# Exploring a minibinder's interface with an AdoMet_MTases domain

Let's begin with the surface our binder covers. The target, an AdoMet_MTases domain containing protein, presents a patch of helices and loops where leucine, methionine and aromatic side chains lie among polar and acidic ones. A 64-residue minibinder rests its second and third helices across it.

The target: MERYTEEKFLQTELEMGISLDNPAFMDLAKNTLKTIQDLEVKSIIDYGAGVGAYSKAAIELGYEVYSFDIYKAHRDYMISKIPEIKLTDKLFKVDLLMFIETAEHMTDKEINKVIKETKPNYILFSSTSEKVPEWDEVWGHINIKEQHEWDSFFKGYTKLRDNHLPTSWSKIYKKI

The starting binder: NKEEQRKIIKEVLKELKEKLKITTDPLQRAQINYAISQAEQFLKINGTDVQFMYVKRLYRSIMQ

Backbone model:
Amino acid sequence: MERYTEEKFLQTELEMGISLDNPAFMDLAKNTLKTIQDLEVKSIIDYGAGVGAYSKAAIELGYEVYSFDIYKAHRDYMISKIPEIKLTDKLFKVDLLMFIETAEHMTDKEINKVIKETKPNYILFSSTSEKVPEWDEVWGHINIKEQHEWDSFFKGYTKLRDNHLPTSWSKIYKKI
Amino acid sequence: NKEEQRKIIKEVLKELKEKLKITTDPLQRAQINYAISQAEQFLKINGTDVQFMYVKRLYRSIMQ
Repeated sequence: MERYTEEKFLQTELEMGISLDNPAFMDLAKNTLKTIQDLEVKSIIDYGAGVGAYSKAAIELGYEVYSFDIYKAHRDYMISKIPEIKLTDKLFKVDLLMFIETAEHMTDKEINKVIKETKPNYILFSSTSEKVPEWDEVWGHINIKEQHEWDSFFKGYTKLRDNHLPTSWSKIYKKI
Repeated sequence: NKEEQRKIIKEVLKELKEKLKITTDPLQRAQINYAISQAEQFLKINGTDVQFMYVKRLYRSIMQ
């Protein structure tokens, strides 16, 4: 089985209801962002923003959001659907790094570079810990770790909270 | 194999709705409602194998 192209990836996401037009998905995104409202956060980078649901939810809640995605298909989609979107091709210091369902597509070195460049006070992190070979190959999952392995991966951070969003588990990590 | 998938998703949908009835945390309710929406979409459009696997992953995440 071959990895999806970025256009097929987007099309498949939309067909699966990972879509701005799905009220249940947008409600999930909004409730995810509500979990960080008690933290001292103003600026956010949404790394791996995808269709932009979490970026859109964060903007609506009044955060200063910058959305990053390496796929042109995602960037074009977000521009077309989210007039308020602020895309960035550069990383910089922010209060919160949103790192939702993205790290499994990246090497450890790539992940560490993102954290080094954004120096976030908080990380909102979600990934997968189960290997499902046919699924993983199609979606390009190259970096699958157990939850405790992710907890210890983020040097200089401690786990503040466990959450259960969006498709598995999620964590809020706080800079020590 | 589609008929089997549909039977499985119908049972998943039933269990998700029961779980929702006893869940009060807003974040968990949003997660359950999202999974319900995906299970319903699967049944409505005779979903693909990928959509089947996704619904099952959402279900497993909720019921753990």

Every structure and binding outcome here is predicted by computer, and none is measured. Each step makes substitutions in the running best binder, and we carry them forward only if the prediction improves.

## Step 1: L27V/R60V

Binder L27, in helix 2, lies against target N31, T35 and L165, while binder R60, in helix 3, forms a salt bridge with target E130. Making both valine is predicted to diminish binding. V27 reaches only target L165, and the salt bridge disappears. Either loss could be responsible.

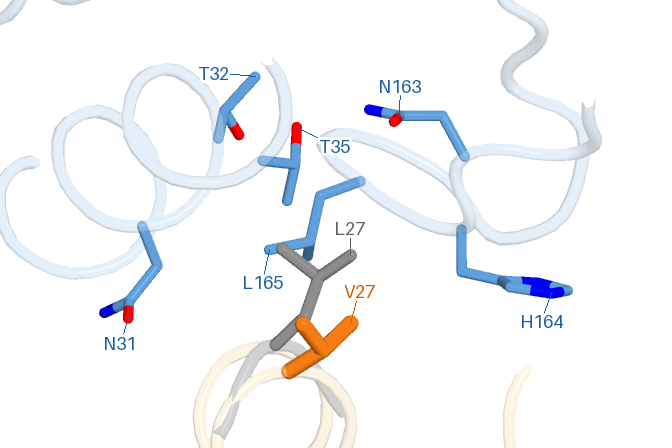
L27V near target N31, T35 and L165, with the old side chain gray, the new one orange and target residues blue. The close-ups each come from a single predicted structure, whose polar contacts are dashed; the text goes by what most predictions agree on, which may be fewer bonds.

## Step 2: Y54F/R57S

In helix 3, Y54 touches target M16, I18 and W135, and binder R57 makes a salt bridge to target E101 and a hydrogen bond to T167. With phenylalanine and serine, predicted binding stays about level. F54 keeps target M16, and S57 merely grazes target E130. New hydrogen bonds from helix 2 to target M16 and N22 may compensate.

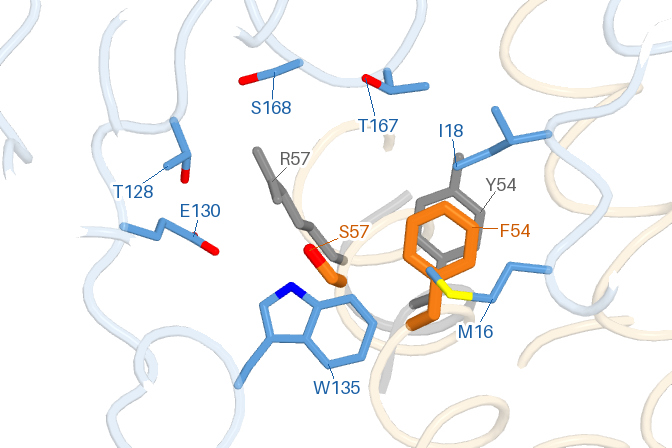
Y54F/R57S with target M16, I18, E130, W135 and T167.

## Step 3: L27V/Y34H

Now L27V comes with histidine in place of Y34, whose ring extends from helix 2 onto target A24, F25 and L28. The modelled interface deteriorates sharply. V27 again keeps only target L165, and H34 loses target A24. Since this pair fares worse than L27V/R60V, a smaller, more polar ring probably suits that hydrophobic patch poorly.

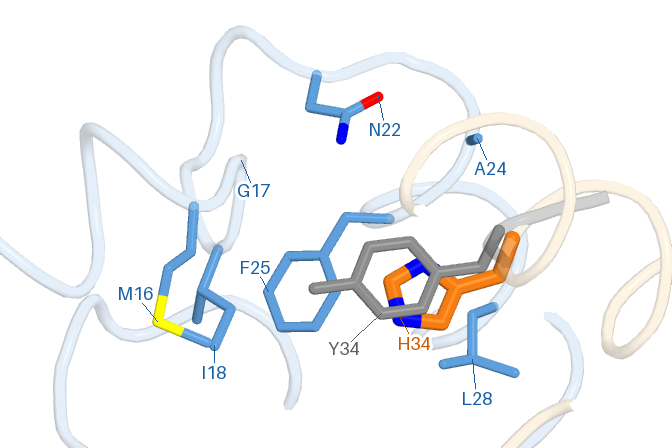
Y34H beside target A24, F25 and L28.

## Step 4: V50I/R60K

Binder V50, in helix 3 against target W135 and W139, becomes isoleucine, and R60, the partner of target E130, becomes lysine. The modelled interface holds steady. Both tryptophan contacts and the salt bridge survive, as we might expect when hydrophobic character and charge are conserved.

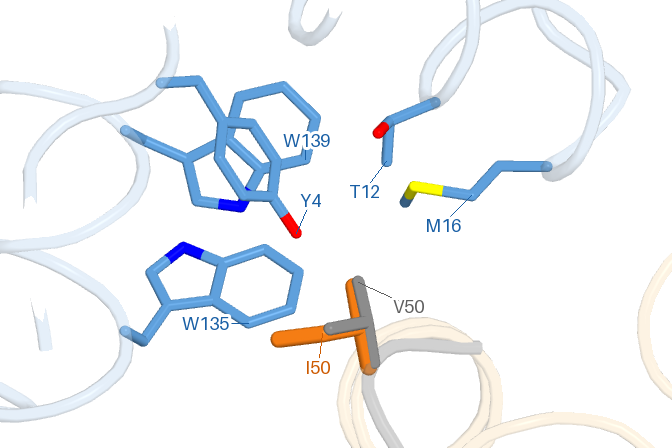
V50I beside target W135 and W139.

## Step 5: N33D/V50A

Here binder N33, which just brushes target A24, becomes aspartate, and V50, on the tryptophans, becomes alanine. Together they are predicted to diminish binding. D33 remains peripheral, while A50 loses target W139 and hardly reaches W135, so lost packing seems the likelier cause.

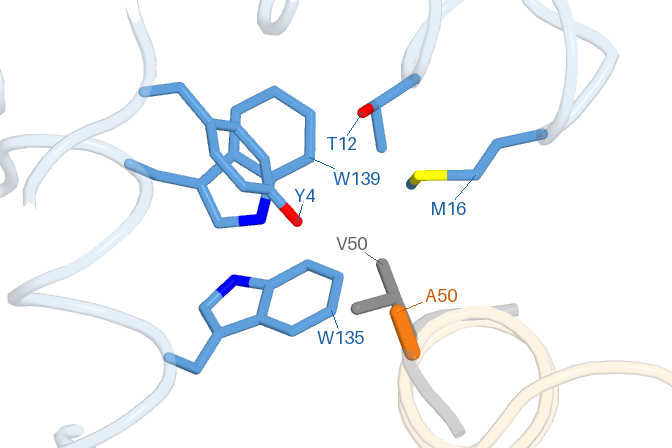
V50A with target M16, W135 and W139.

## Step 6: L27R/L58F

Arginine replaces L27 beside target N31, T35 and L165, and phenylalanine replaces L58, which touches target T167 from helix 3. This is predicted to diminish binding greatly. The binder cannot be placed reliably, so we have no contacts to tell us whether charge or bulk is responsible.

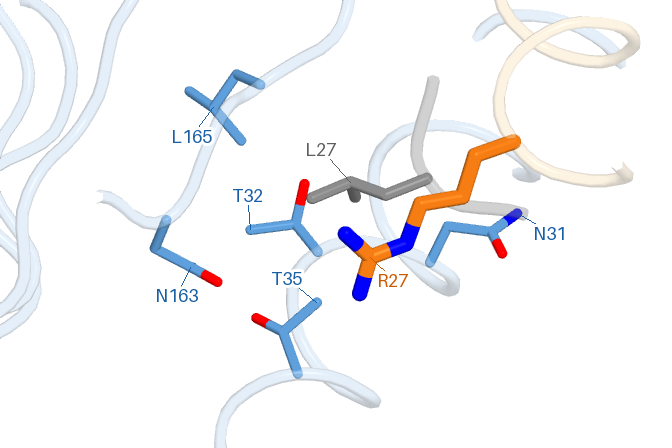
L27R with target N31, T35 and L165.

## Step 7: R57Y

Tyrosine takes over from R57, the partner of target E101 and T167. The modelled interface deteriorates, although Y57 hydrogen-bonds to target E101 and meets T128 and W169. Step 2 also lost the salt bridge, at no net cost, so the bulky, rigid ring may be the difficulty.

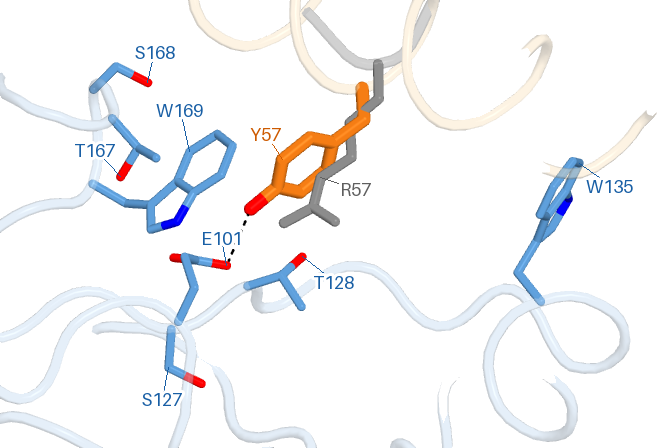
R57Y among target E101, T128, T167 and W169.

## Step 8: L27K/Q64H

Binder L27, on target N31, T35 and L165, becomes lysine, and the terminal Q64, which has no lasting contact, becomes histidine. The pair is predicted to diminish binding. K27 loses target N31 while H64 stays free, which points toward the charge introduced at position 27.

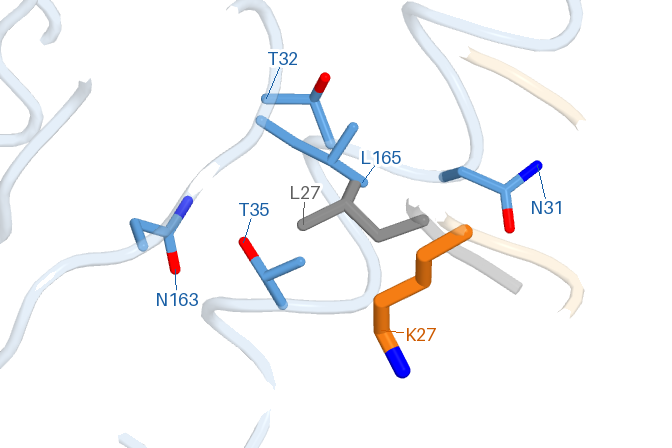
L27K near target N31, T35 and L165.

## Step 9: Q31R/Y34F

Binder Q31, in helix 2, touches target H164 and L165 and hydrogen-bonds to the H164 backbone. It becomes arginine, while Y34, on target A24, F25 and L28, sheds its hydroxyl. The modelled interface improves, and this becomes the running best.

R31 bonds to the backbone of target L165 instead, and F34 adds target G17. Binder L27 leaves target T35 and L165, sitting on N31 and T32. A fully nonpolar ring at 34 plausibly suits its hydrophobic neighbours, but we cannot separate the two substitutions.

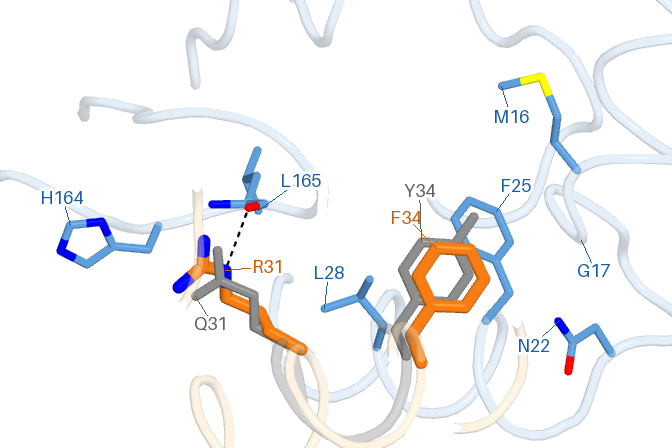
Q31R/Y34F with target G17, F25, L28, H164 and L165.

## Step 10: P26Y/L27P

Tyrosine replaces binder P26, which skims target N31, and proline replaces L27, on target N31 and T32. We see the modelled interface deteriorate severely. Y26 scarcely engages, P27 touches only target L165, and binder R31 loses its backbone hydrogen bond. Shifting the proline may disturb the start of helix 2, besides removing leucine's packing.

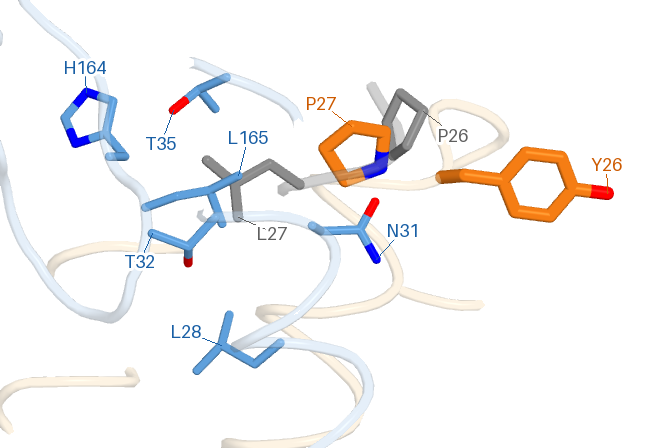
P26Y/L27P near target N31, T32 and L165.

## Step 11: Q38R

Further along helix 2, Q38 hydrogen-bonds to target N22 and the M16 backbone. Arginine here is predicted to boost binding, so we carry it forward. R38 gives up both bonds and lies against target G17, while binder R57 gains contact with target W135. These contacts do not readily explain the gain.

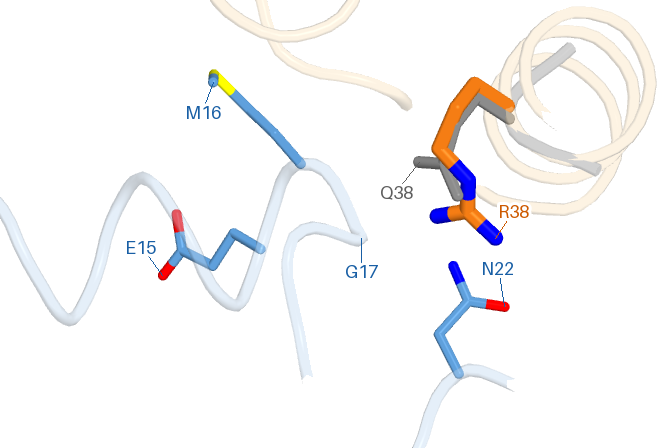
Q38R beside target M16, G17 and N22.

## Step 12: R31F/S37D

Binder R31, touching target H164 and L165 and bonded to the latter's backbone, becomes phenylalanine. Binder S37, just within reach of target N22 and A24, becomes aspartate. The modelled interface improves, and both join the running best.

F31 nestles against target L28, L165 and W169, and D37 hydrogen-bonds to target N22 and touches A24. Binder L27 also gains target N163 and W169. Hydrophobic burial, the new hydrogen bond or both could account for this.

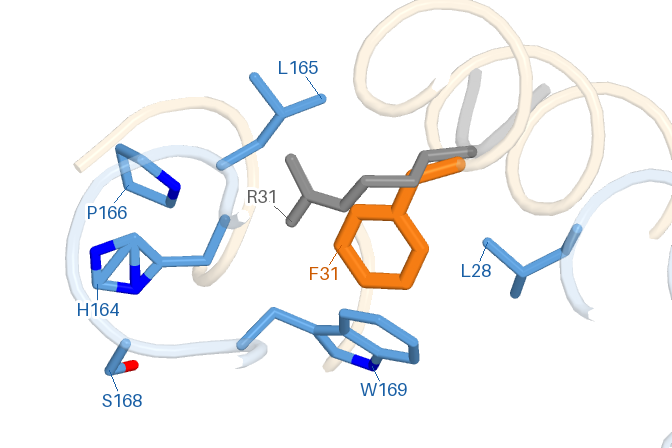
R31F among target L28, H164, L165 and W169.

## Step 13: L27T

Binder L27 now touches target N31, T32, N163 and W169. Substituting threonine is predicted to diminish binding steeply. T27 meets target H164 and L165 instead, and binder A30, F31 and F34 lose target L28, W169 and G17, respectively. This step isolates position 27, and suggests that leucine helps seat helix 2 in a way that a short, polar side chain cannot.

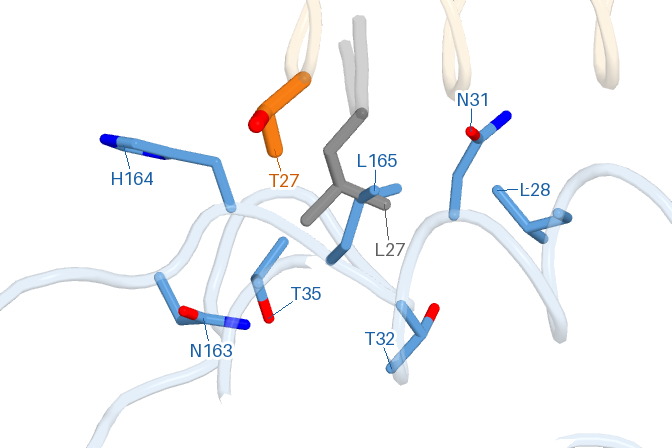
L27T with target N31, T32, N163, H164 and L165.

## Step 14: S61G

Late in helix 3, S61 only grazes target P166. Glycine leaves predicted binding essentially unchanged, and we keep serine. G61 just brushes target L165, so this side chain probably contributes little.

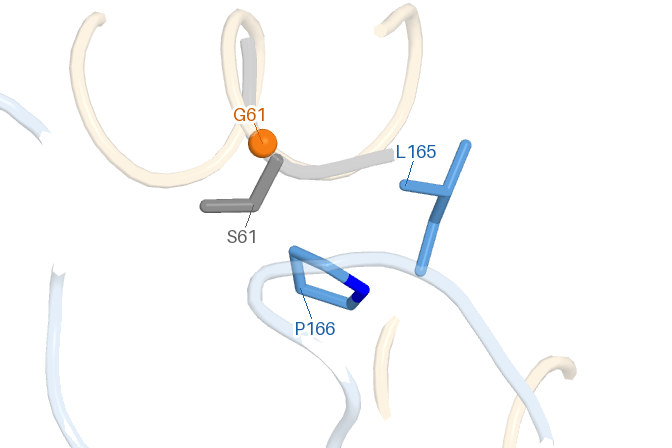
S61G near target L165 and P166.

## Step 15: Q64F

The binder's terminal Q64, now resting on target P166, becomes phenylalanine. The modelled interface is about as good as before, and the running best stands. The ring hardly reaches target P166, perhaps because a mobile chain end offers little chance to bury it.

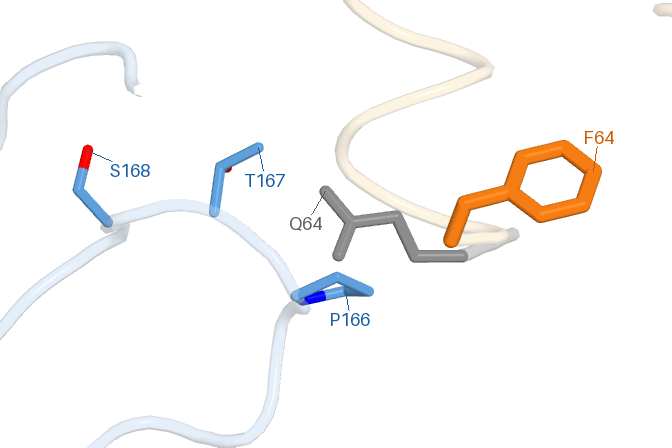
Q64F near target P166, T167 and S168.

## Step 16: L27F/A30P

Phenylalanine replaces L27, on target N31, T32, N163 and W169, and proline replaces A30, on target L28 and N31. Here the modelled interface deteriorates. F27 moves to target T35 and H164, P30 adds target L165, and binder F31 and D37 lose target W169 and N22, respectively. The ring may fit poorly, or proline may strain the helix.

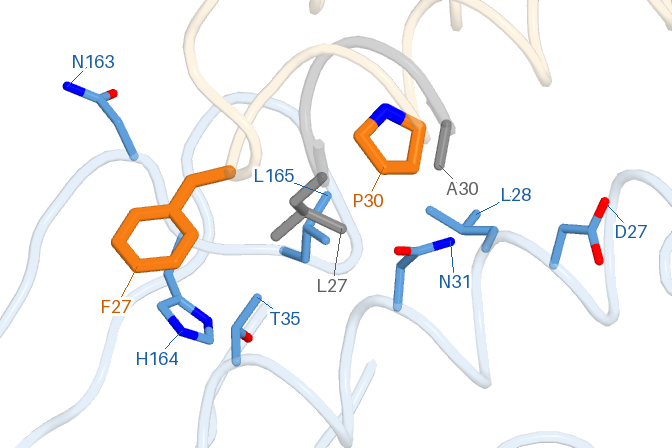
L27F/A30P with target L28, N31, T35, H164 and L165.

## Step 17: R38Y

Binder R38, lying along target M16 and G17, becomes tyrosine. That substitution is predicted to diminish binding. Y38 keeps only target M16, binder F34 loses target G17, and binder Q51 loses its hydrogen bond to the backbone of target E15. A long, flexible side chain may follow this surface better than a stiff ring.

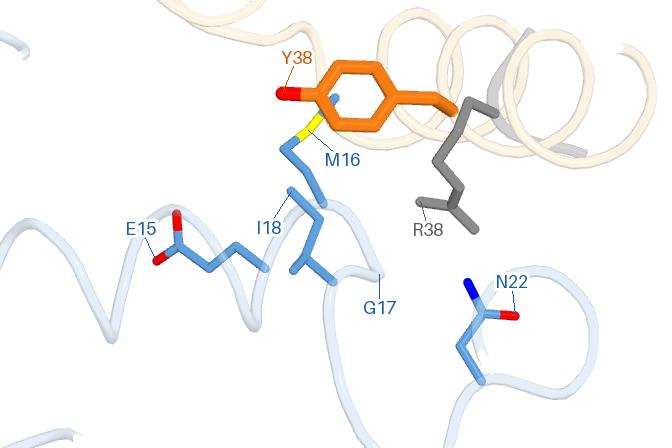
R38Y beside target E15, M16 and G17.

## Step 18: L27S/I32V

Serine replaces L27, on target N31, T32, N163 and W169, and valine replaces binder I32, which has no consistent target contact. The modelled interface deteriorates markedly. S27 touches only target L165, V32 stays uninvolved, and binder A30 and F31 lose target L28 and W169, respectively. The resemblance to L27T implicates the missing leucine.

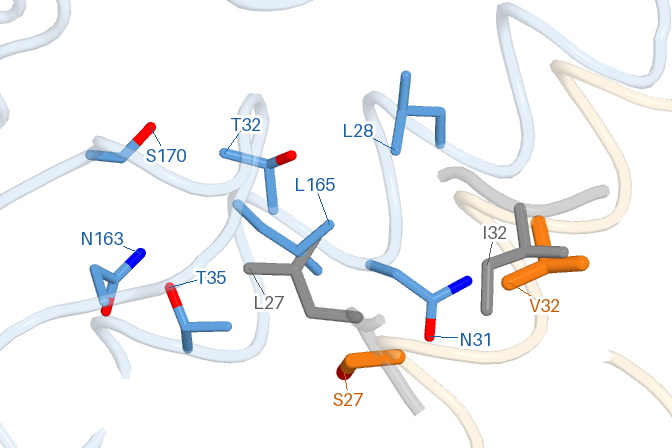
L27S/I32V with target N31, T32, N163 and L165.

## Q31F/Y34F/S37D/Q38R in the whole complex

The overall best is the design from step 12, carrying these four substitutions. It is predicted to bind far better than the start, and its interface is modelled with confidence.

Its sequence: NKEEQRKIIKEVLKELKEKLKITTDPLQRAFINFAIDRAEQFLKINGTDVQFMYVKRLYRSIMQ

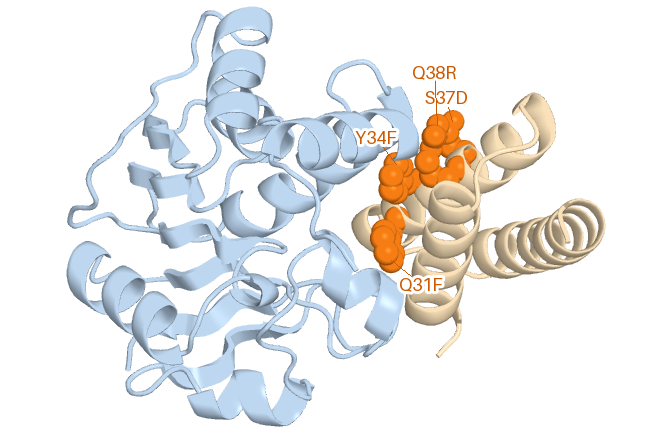
The final complex, with the target pale blue, the binder pale orange and the Q31F/Y34F/S37D/Q38R side chains as orange spheres.

So what does this target want? On binder helix 2, the predictions favor a hydrophobic face: leucine at 27 against target N31, T32, N163 and W169, with binder A30, F31 and F34 gathered around target L28. Beside that face they favor aspartate at 37, bonded to target N22, and arginine at 38, along target M16 and G17. Of the retained substitutions, only Q38R is tested alone.

On helix 3, the favored design keeps a branched hydrophobic residue at 50, M53 and Y54 on target W135, R57 bonded to target T128, and a positive charge at 60 facing target E130. Binder positions 61 and 64 appear more forgiving.

Above all, the predictions favor keeping binder L27, since every design that replaces it fares worse. They also argue against tyrosine at binder positions 38 and 57 and, less certainly because these come in pairs, against proline at 30, histidine at 34 and alanine at 50.